# Designing an antibody against a 4Fe-4S dicluster protein

The target is a 4Fe-4S dicluster domain-containing protein from Bacillota, possibly just one domain of it. The binder is an antibody Fv. All structures and binding effects described here are computed, and none has been measured.

Target sequence: MEKAKKFVYVSKKLCKGCGICIEFCPKKVFDWDAKGKSAAVRIEDCIGCGLCITYCPDFAIILDPDELPLIKKISGEE

Starting Fv: VH: EVQLVESGGGLVQPGGSLRLSCAASGFTISDRNISWVRQAPGKGLEWVSVITLGGSTNYADSVKGRFTISRHNSKNTLYLQMNSLRAEDTAVYYCARQSYYLSVWGQGTTVTVSS VL: DIVMTQSPSFLSASVGDRVTITCRASQGVKDYLLAWYQQKPGKAPKLLIYAASNLQSGVPSRFSGSGSGTEFTLTISSLQPEDFATYYCQQLGPNFRITFGQGTKLEIK

Folding the sequences together gives this model.
């Protein structure tokens, strides 16, 4: 069984709304949500370049679904 | 079982070059961030370099311009190309799988830079 | 980079003692990016504590971590013979850069 094709997750609890991922994603995967946080709204356009995880000052973005339990635990989003 | 196994260490003269390998099993290296960490004899841990799952790289200032991290995805293998080696590069070199911390470490490979 | 300074650098203690190791950061560190490692001679480091206070699976409950901001502590409540090792704190910074404390060597008295 193959994993999901592409995966992008933004922790709303960790994200402080700096907008770096929205501004600099070369494929415009991210946009503002209603609360001023980043939302992954065009995941199908992600090329997996990793700029968002590298530059997110809050470490709020993951691209590997196997890390979802960890980010939810450390953020308190369980 | 998740494992990382380093190889390629040895004795090399100052100014020389060496390429380290880190073979991964039990996971796909392109799905994770992976770092090199080194430890000089009797000294503490020093982070050296990272390659992210997307292929972006970063380096400690002490090695930038001399070391290159890379990977060969079909071989599930990470590399560290070390050029212009100096005596202070003498260390055990570990590769480690990175999340918010370094959870899986290899056993290390020893690099000695000496005349 | 953020400088991590451990104290003490060396500690001599007896089995059964309570020991505390402190890690100070040169600027504030998010607690979920702070980890502690144990290293025995000739071996790779082993993760003990992640996100400042969470025990890694398989780590004895006598180990604990706490702190926030610029000061973090690792505590061993009752020292055992297998706990004589070197301990490192680690923070994860921007661009996935990592810094370690200089280490604390814990020796048998």

Binder residues carry H: or L: for the heavy or light chain, and target residues have no prefix. Numbering runs sequentially along each chain.

The site combines loops, including G48 to G50 and P57 to F59, with helical stretches bearing I53, T54, L70 and I74. At the start, H:Y100, L:L33, L:L92 and L:F96 gather around F59, while H:Y101 and L:Y50 lie against L70. H:R32 forms salt bridges with D64 and E67, and L:K30 pairs with D58.

Each candidate is made from the best design so far, the incumbent, and compared with it.

## L:P94L and L:N95H

Predicted binding is improved. In CDR-L3, the proline only grazes F59, whereas leucine rests against P57, a good nonpolar match. Histidine gives up the asparagine's backbone hydrogen bond to T54 but lies against T54 and Y55. Elsewhere, H:S56 gains a hydrogen bond to T54 and H:Y100 reaches I71. Better packing may explain the gain, though neither mutation can claim it alone. Both enter the incumbent.

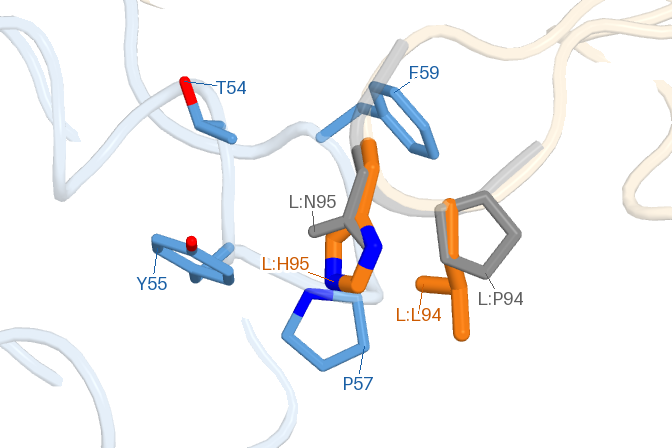
L:P94L and L:N95H beside T54, Y55, P57 and F59, with old side chains gray, new ones orange and target residues blue. The close-ups each come from a single predicted structure, whose polar contacts are dashed; the text goes by what most predictions agree on, which may be fewer bonds.

## H:N33F and L:F96Y

This candidate underperforms in silico. Phenylalanine turns a marginal CDR-H1 contact with I53 into real packing, and L:Y96 keeps its predecessor's partners, I53, T54 and F59. The neighbors fare less well: H:L53 loses I53, and both H:S56 and L:H95 lose T54. A new hydrogen bond from L:K30 to the P57 backbone apparently cannot compensate.

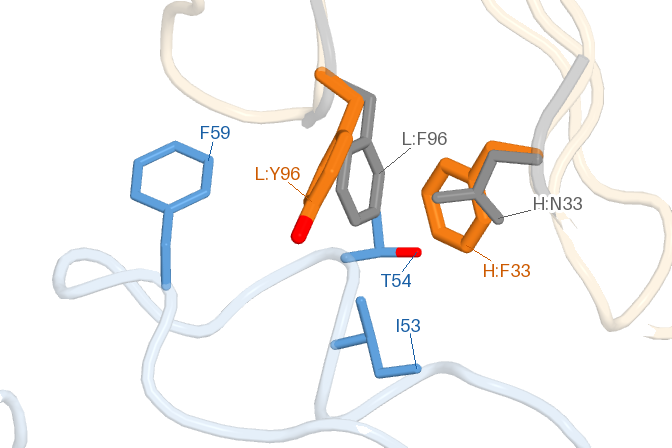
H:N33F and L:F96Y with I53, T54 and F59.

## H:Y100L and L:L92F

Predicted affinity is far lower, and the complex cannot be modelled reliably. In the incumbent, H:Y100 of CDR-H3 hydrogen-bonds to the F59 backbone and touches F59, L70, I71 and I74. Leucine has neither its reach nor its hydroxyl, while a larger ring at L:92 could crowd F59. Either change might be responsible.

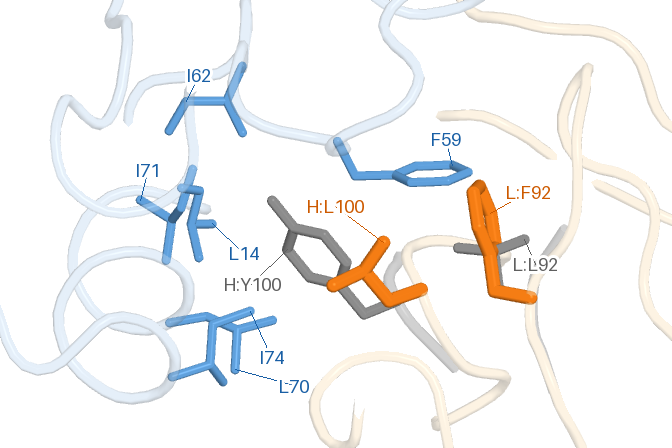
H:Y100L and L:L92F overlaid on the incumbent's pose, near F59, L70, I71 and I74.

## H:N33F

On its own, this mutation makes predicted binding weaker. The ring again meets I53, and H:G54 gains a backbone hydrogen bond with C49, but H:S56 and L:H95 again let go of T54. Those losses therefore do not require L:F96Y. Changing H:33 seems to unsettle the neighboring contacts.

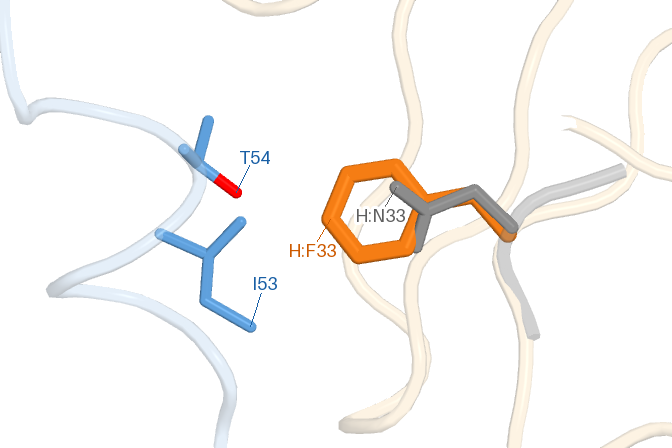
H:N33F with I53 and T54.

## L:Y32P and L:L33T

The pair is far inferior by the score and yields no dependable binding geometry. In CDR-L1, L:Y32 lies against L14 and I74 and hydrogen-bonds to the D58 backbone, while L:L33 covers F59. Proline cannot reproduce the tyrosine's contacts and may bend the loop, and threonine offers less nonpolar surface.

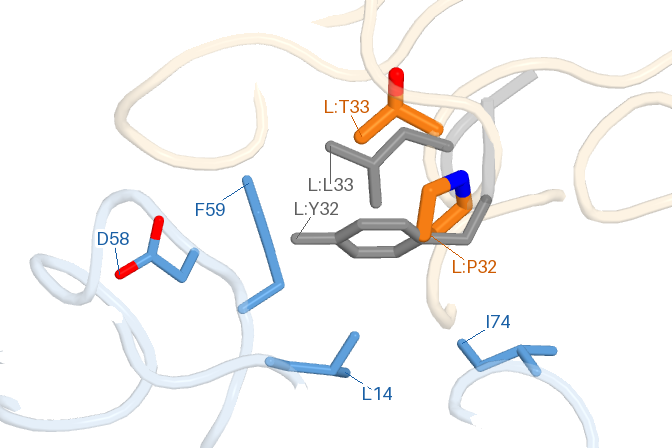
L:Y32P and L:L33T on the incumbent's pose, with L14, D58, F59 and I74.

## H:N33F and H:G54D

Predicted binding is sharply reduced, leaving the antibody's placement uncertain. H:G54, in CDR-H2, ordinarily skims G48, C49 and G50. The drop exceeds that of H:N33F alone, which implicates the aspartate, at least in this pairing. This turn may depend on glycine's small size or backbone freedom.

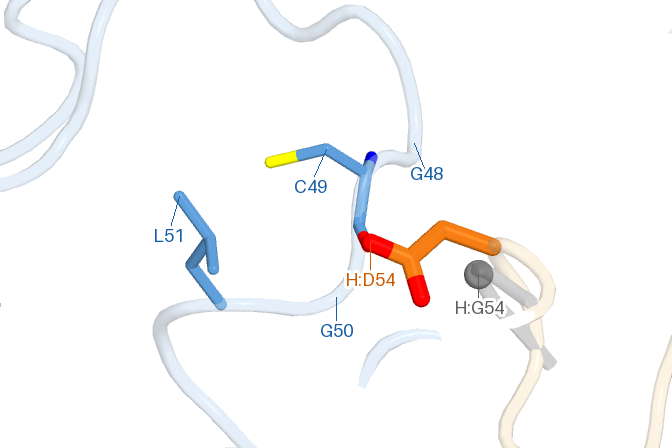
H:G54D superimposed on the incumbent's pose, beside G48, C49, G50 and L51.

## L:Y32K

This single mutation underperforms badly in silico. Lysine might seem a good partner for nearby D58, but it holds no lasting target contact, and the tyrosine's packing and backbone hydrogen bond disappear. H:R32 also loses packing with E67, H:S56 its bond to T54 and L:F96 its contact with F59, although L:K30 gains a bond to the P57 backbone. The tyrosine appears to steady much of the interface.

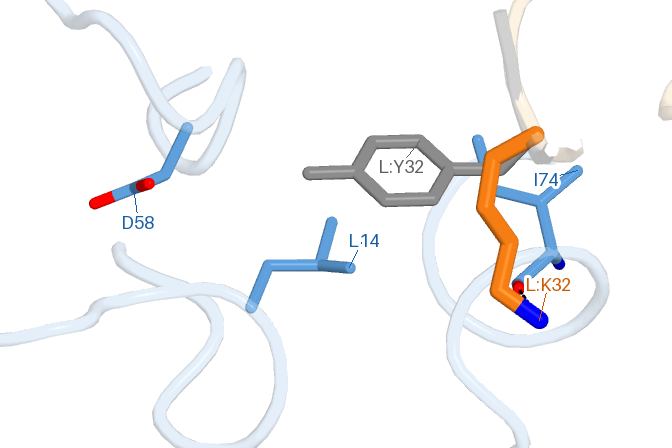
L:Y32K with L14, D58 and I74.

## H:N33D and L:L94I

Predicted affinity falls a long way. Aspartate, like asparagine, hardly reaches I53, but it puts a charge near that nonpolar side chain. Isoleucine only brushes P57 and F59, losing leucine's fit against P57. As with H:N33F, both H:S56 and L:H95 lose T54, hinting that H:33 contributes to the drop.

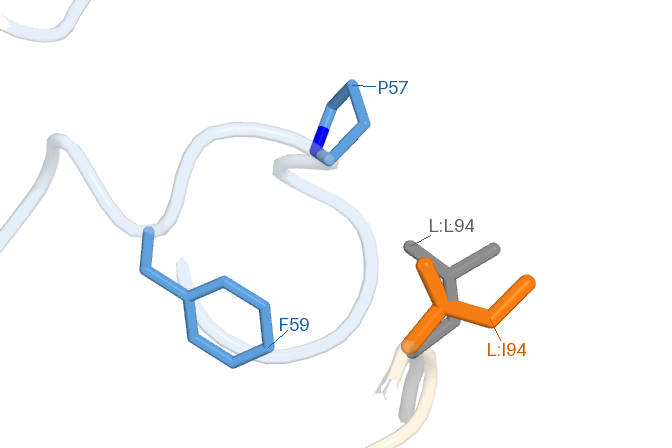
L:L94I with P57 and F59.

## H:T52N and H:S56I

Here predicted binding is stronger. Threonine has only a faint contact with T54, whereas asparagine hydrogen-bonds to T54 and the G50 backbone and leans on I53. Isoleucine surrenders the serine's bond to T54 and settles against G50 and L51. The CDR-H2 changes look complementary, with one taking over the polar role and the other adding nonpolar cover. Both are carried forward.

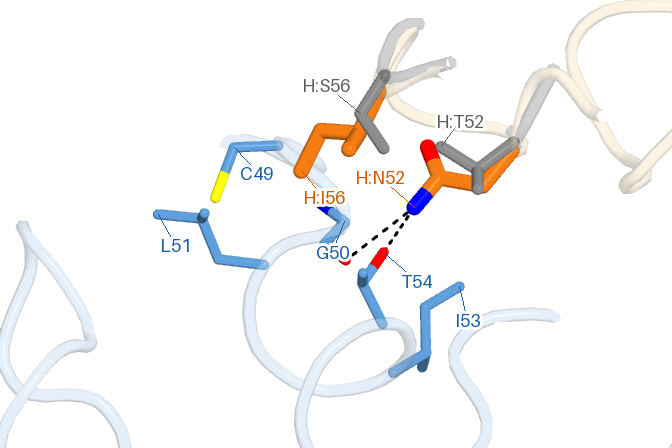
H:T52N and H:S56I with G50, L51, I53 and T54.

## H:G54L and L:Y32F

The candidate is much worse by the score, with no convincing model of the complex. Phenylalanine keeps a ring for L14 and I74 but lacks the hydroxyl that probably bonds to the D58 backbone. Leucine meanwhile replaces the glycine beside G48 to G50. The result cannot be pinned on the missing hydroxyl alone.

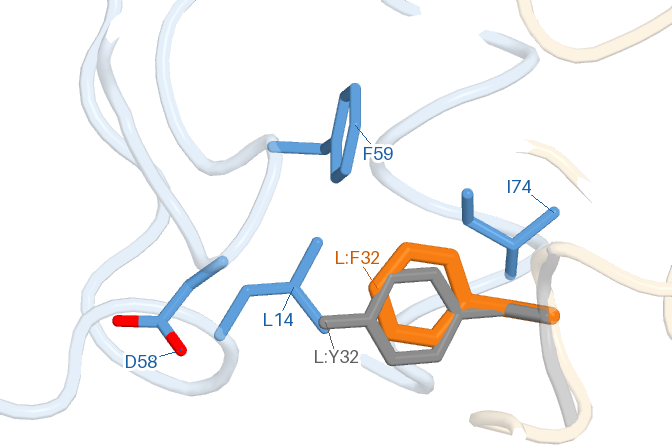
L:Y32F laid over the incumbent's pose, with L14, D58, F59 and I74.

## H:N52S and L:K30S

Predicted binding becomes much weaker, and no trustworthy pose emerges. Serine is probably too short to bridge G50 and T54 as H:N52 does. In CDR-L1, the other serine removes the charge that pairs with D58. Polar contacts on both chains are at stake, so their separate costs are unknown.

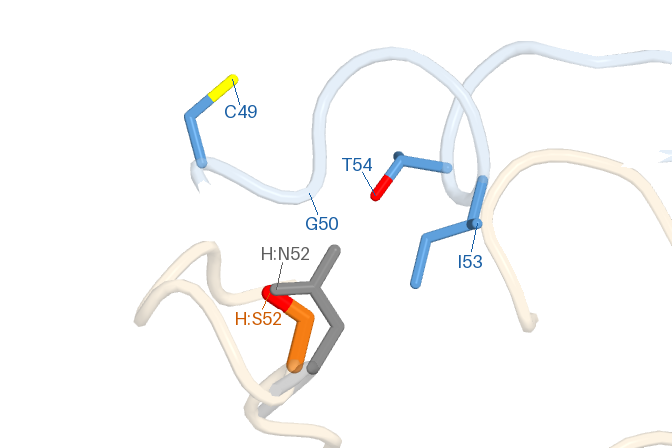
H:N52S placed on the incumbent's pose, near G50, I53 and T54.

## H:S99R and L:L33F

A large drop in predicted affinity follows, with the binding mode unresolved. H:S99 sits at the fringe of E67 and L70. Arginine could in principle pair with E67, but it adds considerable bulk beside H:Y100. Phenylalanine likewise needs more room than the leucine against F59. Crowding is plausible at either position.

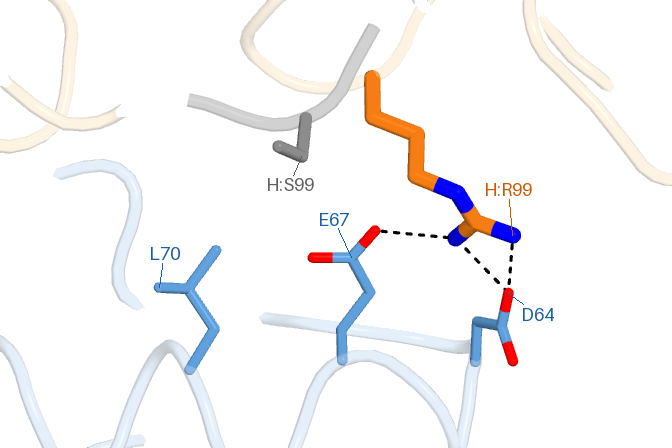
H:S99R with D64, E67 and L70.

## H:R32H and L:F96P

This combination heavily underperforms in silico and cannot be placed on the target with confidence. Histidine is shorter than arginine and mostly neutral, making it a poor salt-bridge partner for D64 and E67. Proline removes the ring spanning I53, T54 and F59 and may reshape CDR-L3.

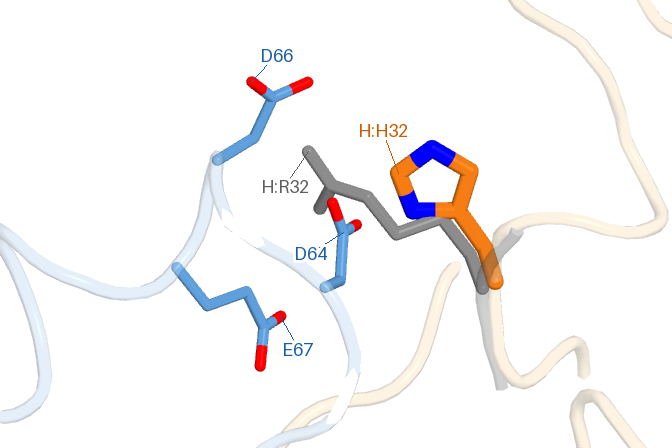
H:R32H overlaid on the incumbent's pose, with D64, D66 and E67.

## H:R32K

Predicted affinity is higher. Arginine bridges to D64 and E67, whereas lysine rests against D64 and bridges to D64 and D66. The positive charge is retained, and the slimmer tip may fit this acidic patch better. As the only mutation, it earns the credit and joins the incumbent.

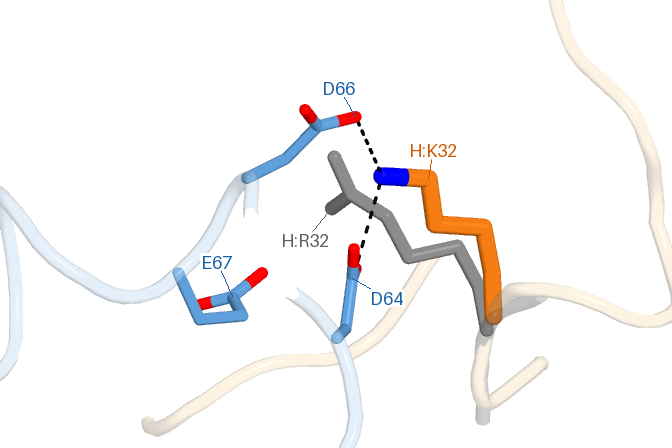
H:R32K with D64, D66 and E67.

## L:L33G and L:L94V

Predicted binding is essentially unchanged. Glycine gives up the contact with F59, and valine loses P57 and merely grazes F59. Other contacts shift: L:K30 now lies against F59, H:N52 against G50 and H:I56 against T54, while H:N52 loses I53, H:Y100 loses I71 and L:F96 loses T54. These exchanges may balance out, suggesting that neither leucine is indispensable. The incumbent stays.

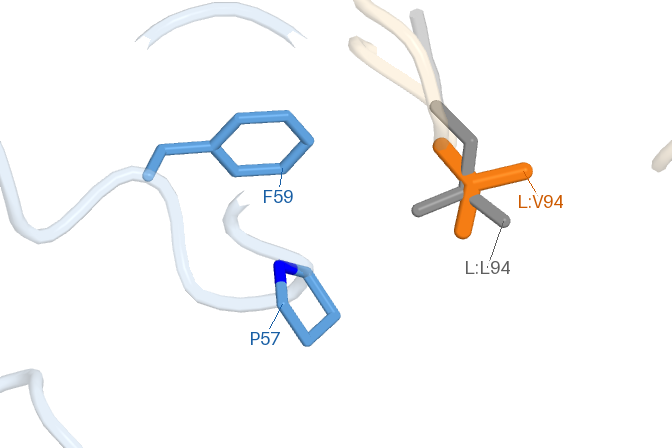
L:L94V with P57 and F59.

## H:G54Y and L:L92M

By the score, this candidate is greatly inferior. Tyrosine reaches K3, G48, C49 and L63, and methionine keeps the leucine's contact with F59. L:L94 and L:H95 even pick up F59 and T54, respectively. However, H:N52 loses both I53 and its bond to the G50 backbone, and H:K32 no longer nestles against D64. Replacing glycine may disturb CDR-H2, consistent with the aspartate and leucine variants, though none was tried alone.

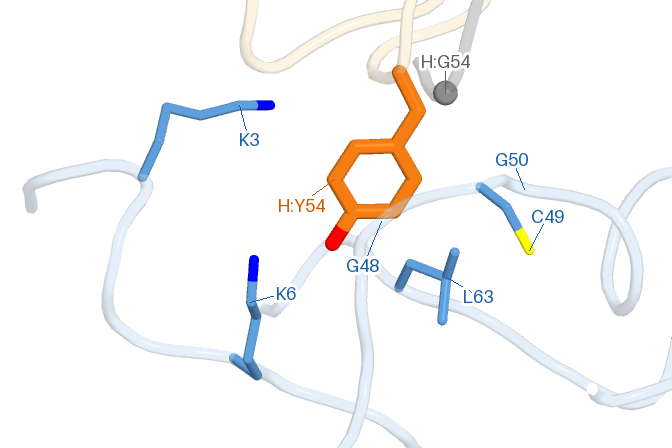
H:G54Y with K3, G48, C49, G50 and L63.

## H:N52H and H:I56Q

Predicted binding is reduced. Histidine stays loosely near T54 without the asparagine's hydrogen bonds or its contact with I53. Polar glutamine hovers by C49, G50, L51 and T54 without isoleucine's close fit. L:H95 gains contact with T54, apparently too little to offset the loosened CDR-H2.

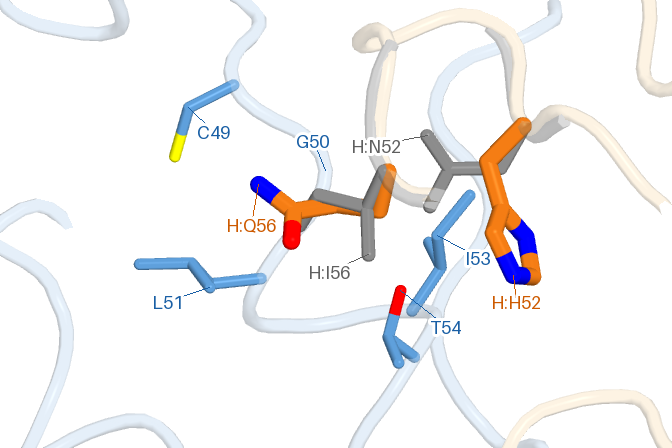
H:N52H and H:I56Q with G50, L51, I53 and T54.

## The resulting design

The best design carries H:R32K, H:T52N, H:S56I, L:P94L and L:N95H. Its predicted binding is far stronger than that of the start, and its interface is modelled with confidence.

Final Fv: VH: EVQLVESGGGLVQPGGSLRLSCAASGFTISDKNISWVRQAPGKGLEWVSVINLGGITNYADSVKGRFTISRHNSKNTLYLQMNSLRAEDTAVYYCARQSYYLSVWGQGTTVTVSS VL: DIVMTQSPSFLSASVGDRVTITCRASQGVKDYLLAWYQQKPGKAPKLLIYAASNLQSGVPSRFSGSGSGTEFTLTISSLQPEDFATYYCQQLGLHFRITFGQGTKLEIK

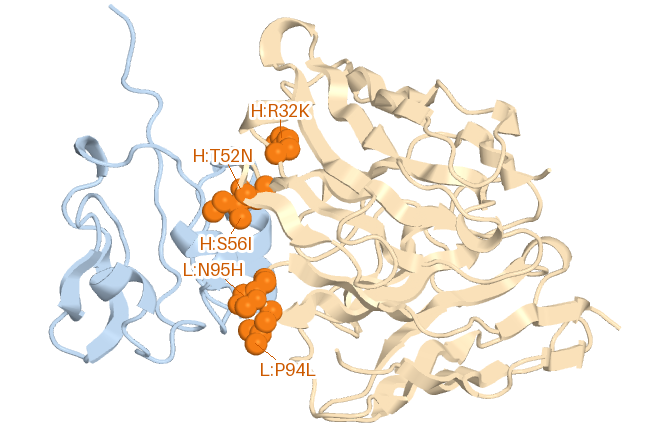
The whole complex, with the target pale blue, the binder pale orange and side chains that differ from the start as orange spheres.

## What this target wants

The predictions favor tyrosines that combine nonpolar packing with a hydrogen bond to the target's backbone: L:Y32 at L14, D58 and I74, and H:Y100 at F59, L70, I71 and I74. Only L:Y32 is supported by a single mutation. L:F96 and L:L92 add nonpolar cover around F59, while H:L53, H:Y101 and L:Y50 contact nonpolar residues nearby but are never varied.

At the acidic edges, the favored design has lysine at H:32 for D64 and D66, and at L:30 for D58. Along G50 to T54, it pairs a hydrogen-bonding asparagine at H:52 with a nonpolar isoleucine at H:56. Leucine at L:94 and histidine at L:95 suit P57 and Y55, though L:94 and L:33 tolerate shrinking together.

The predictions argue against phenylalanine at H:33 and lysine at L:32. Less directly, because the mutations come in pairs, they discourage replacing H:G54, putting aspartate at H:33, adding bulk around F59 or at H:99, and swapping contacting aromatics for proline. An added contact tends not to pay in these models when it displaces the ones around it.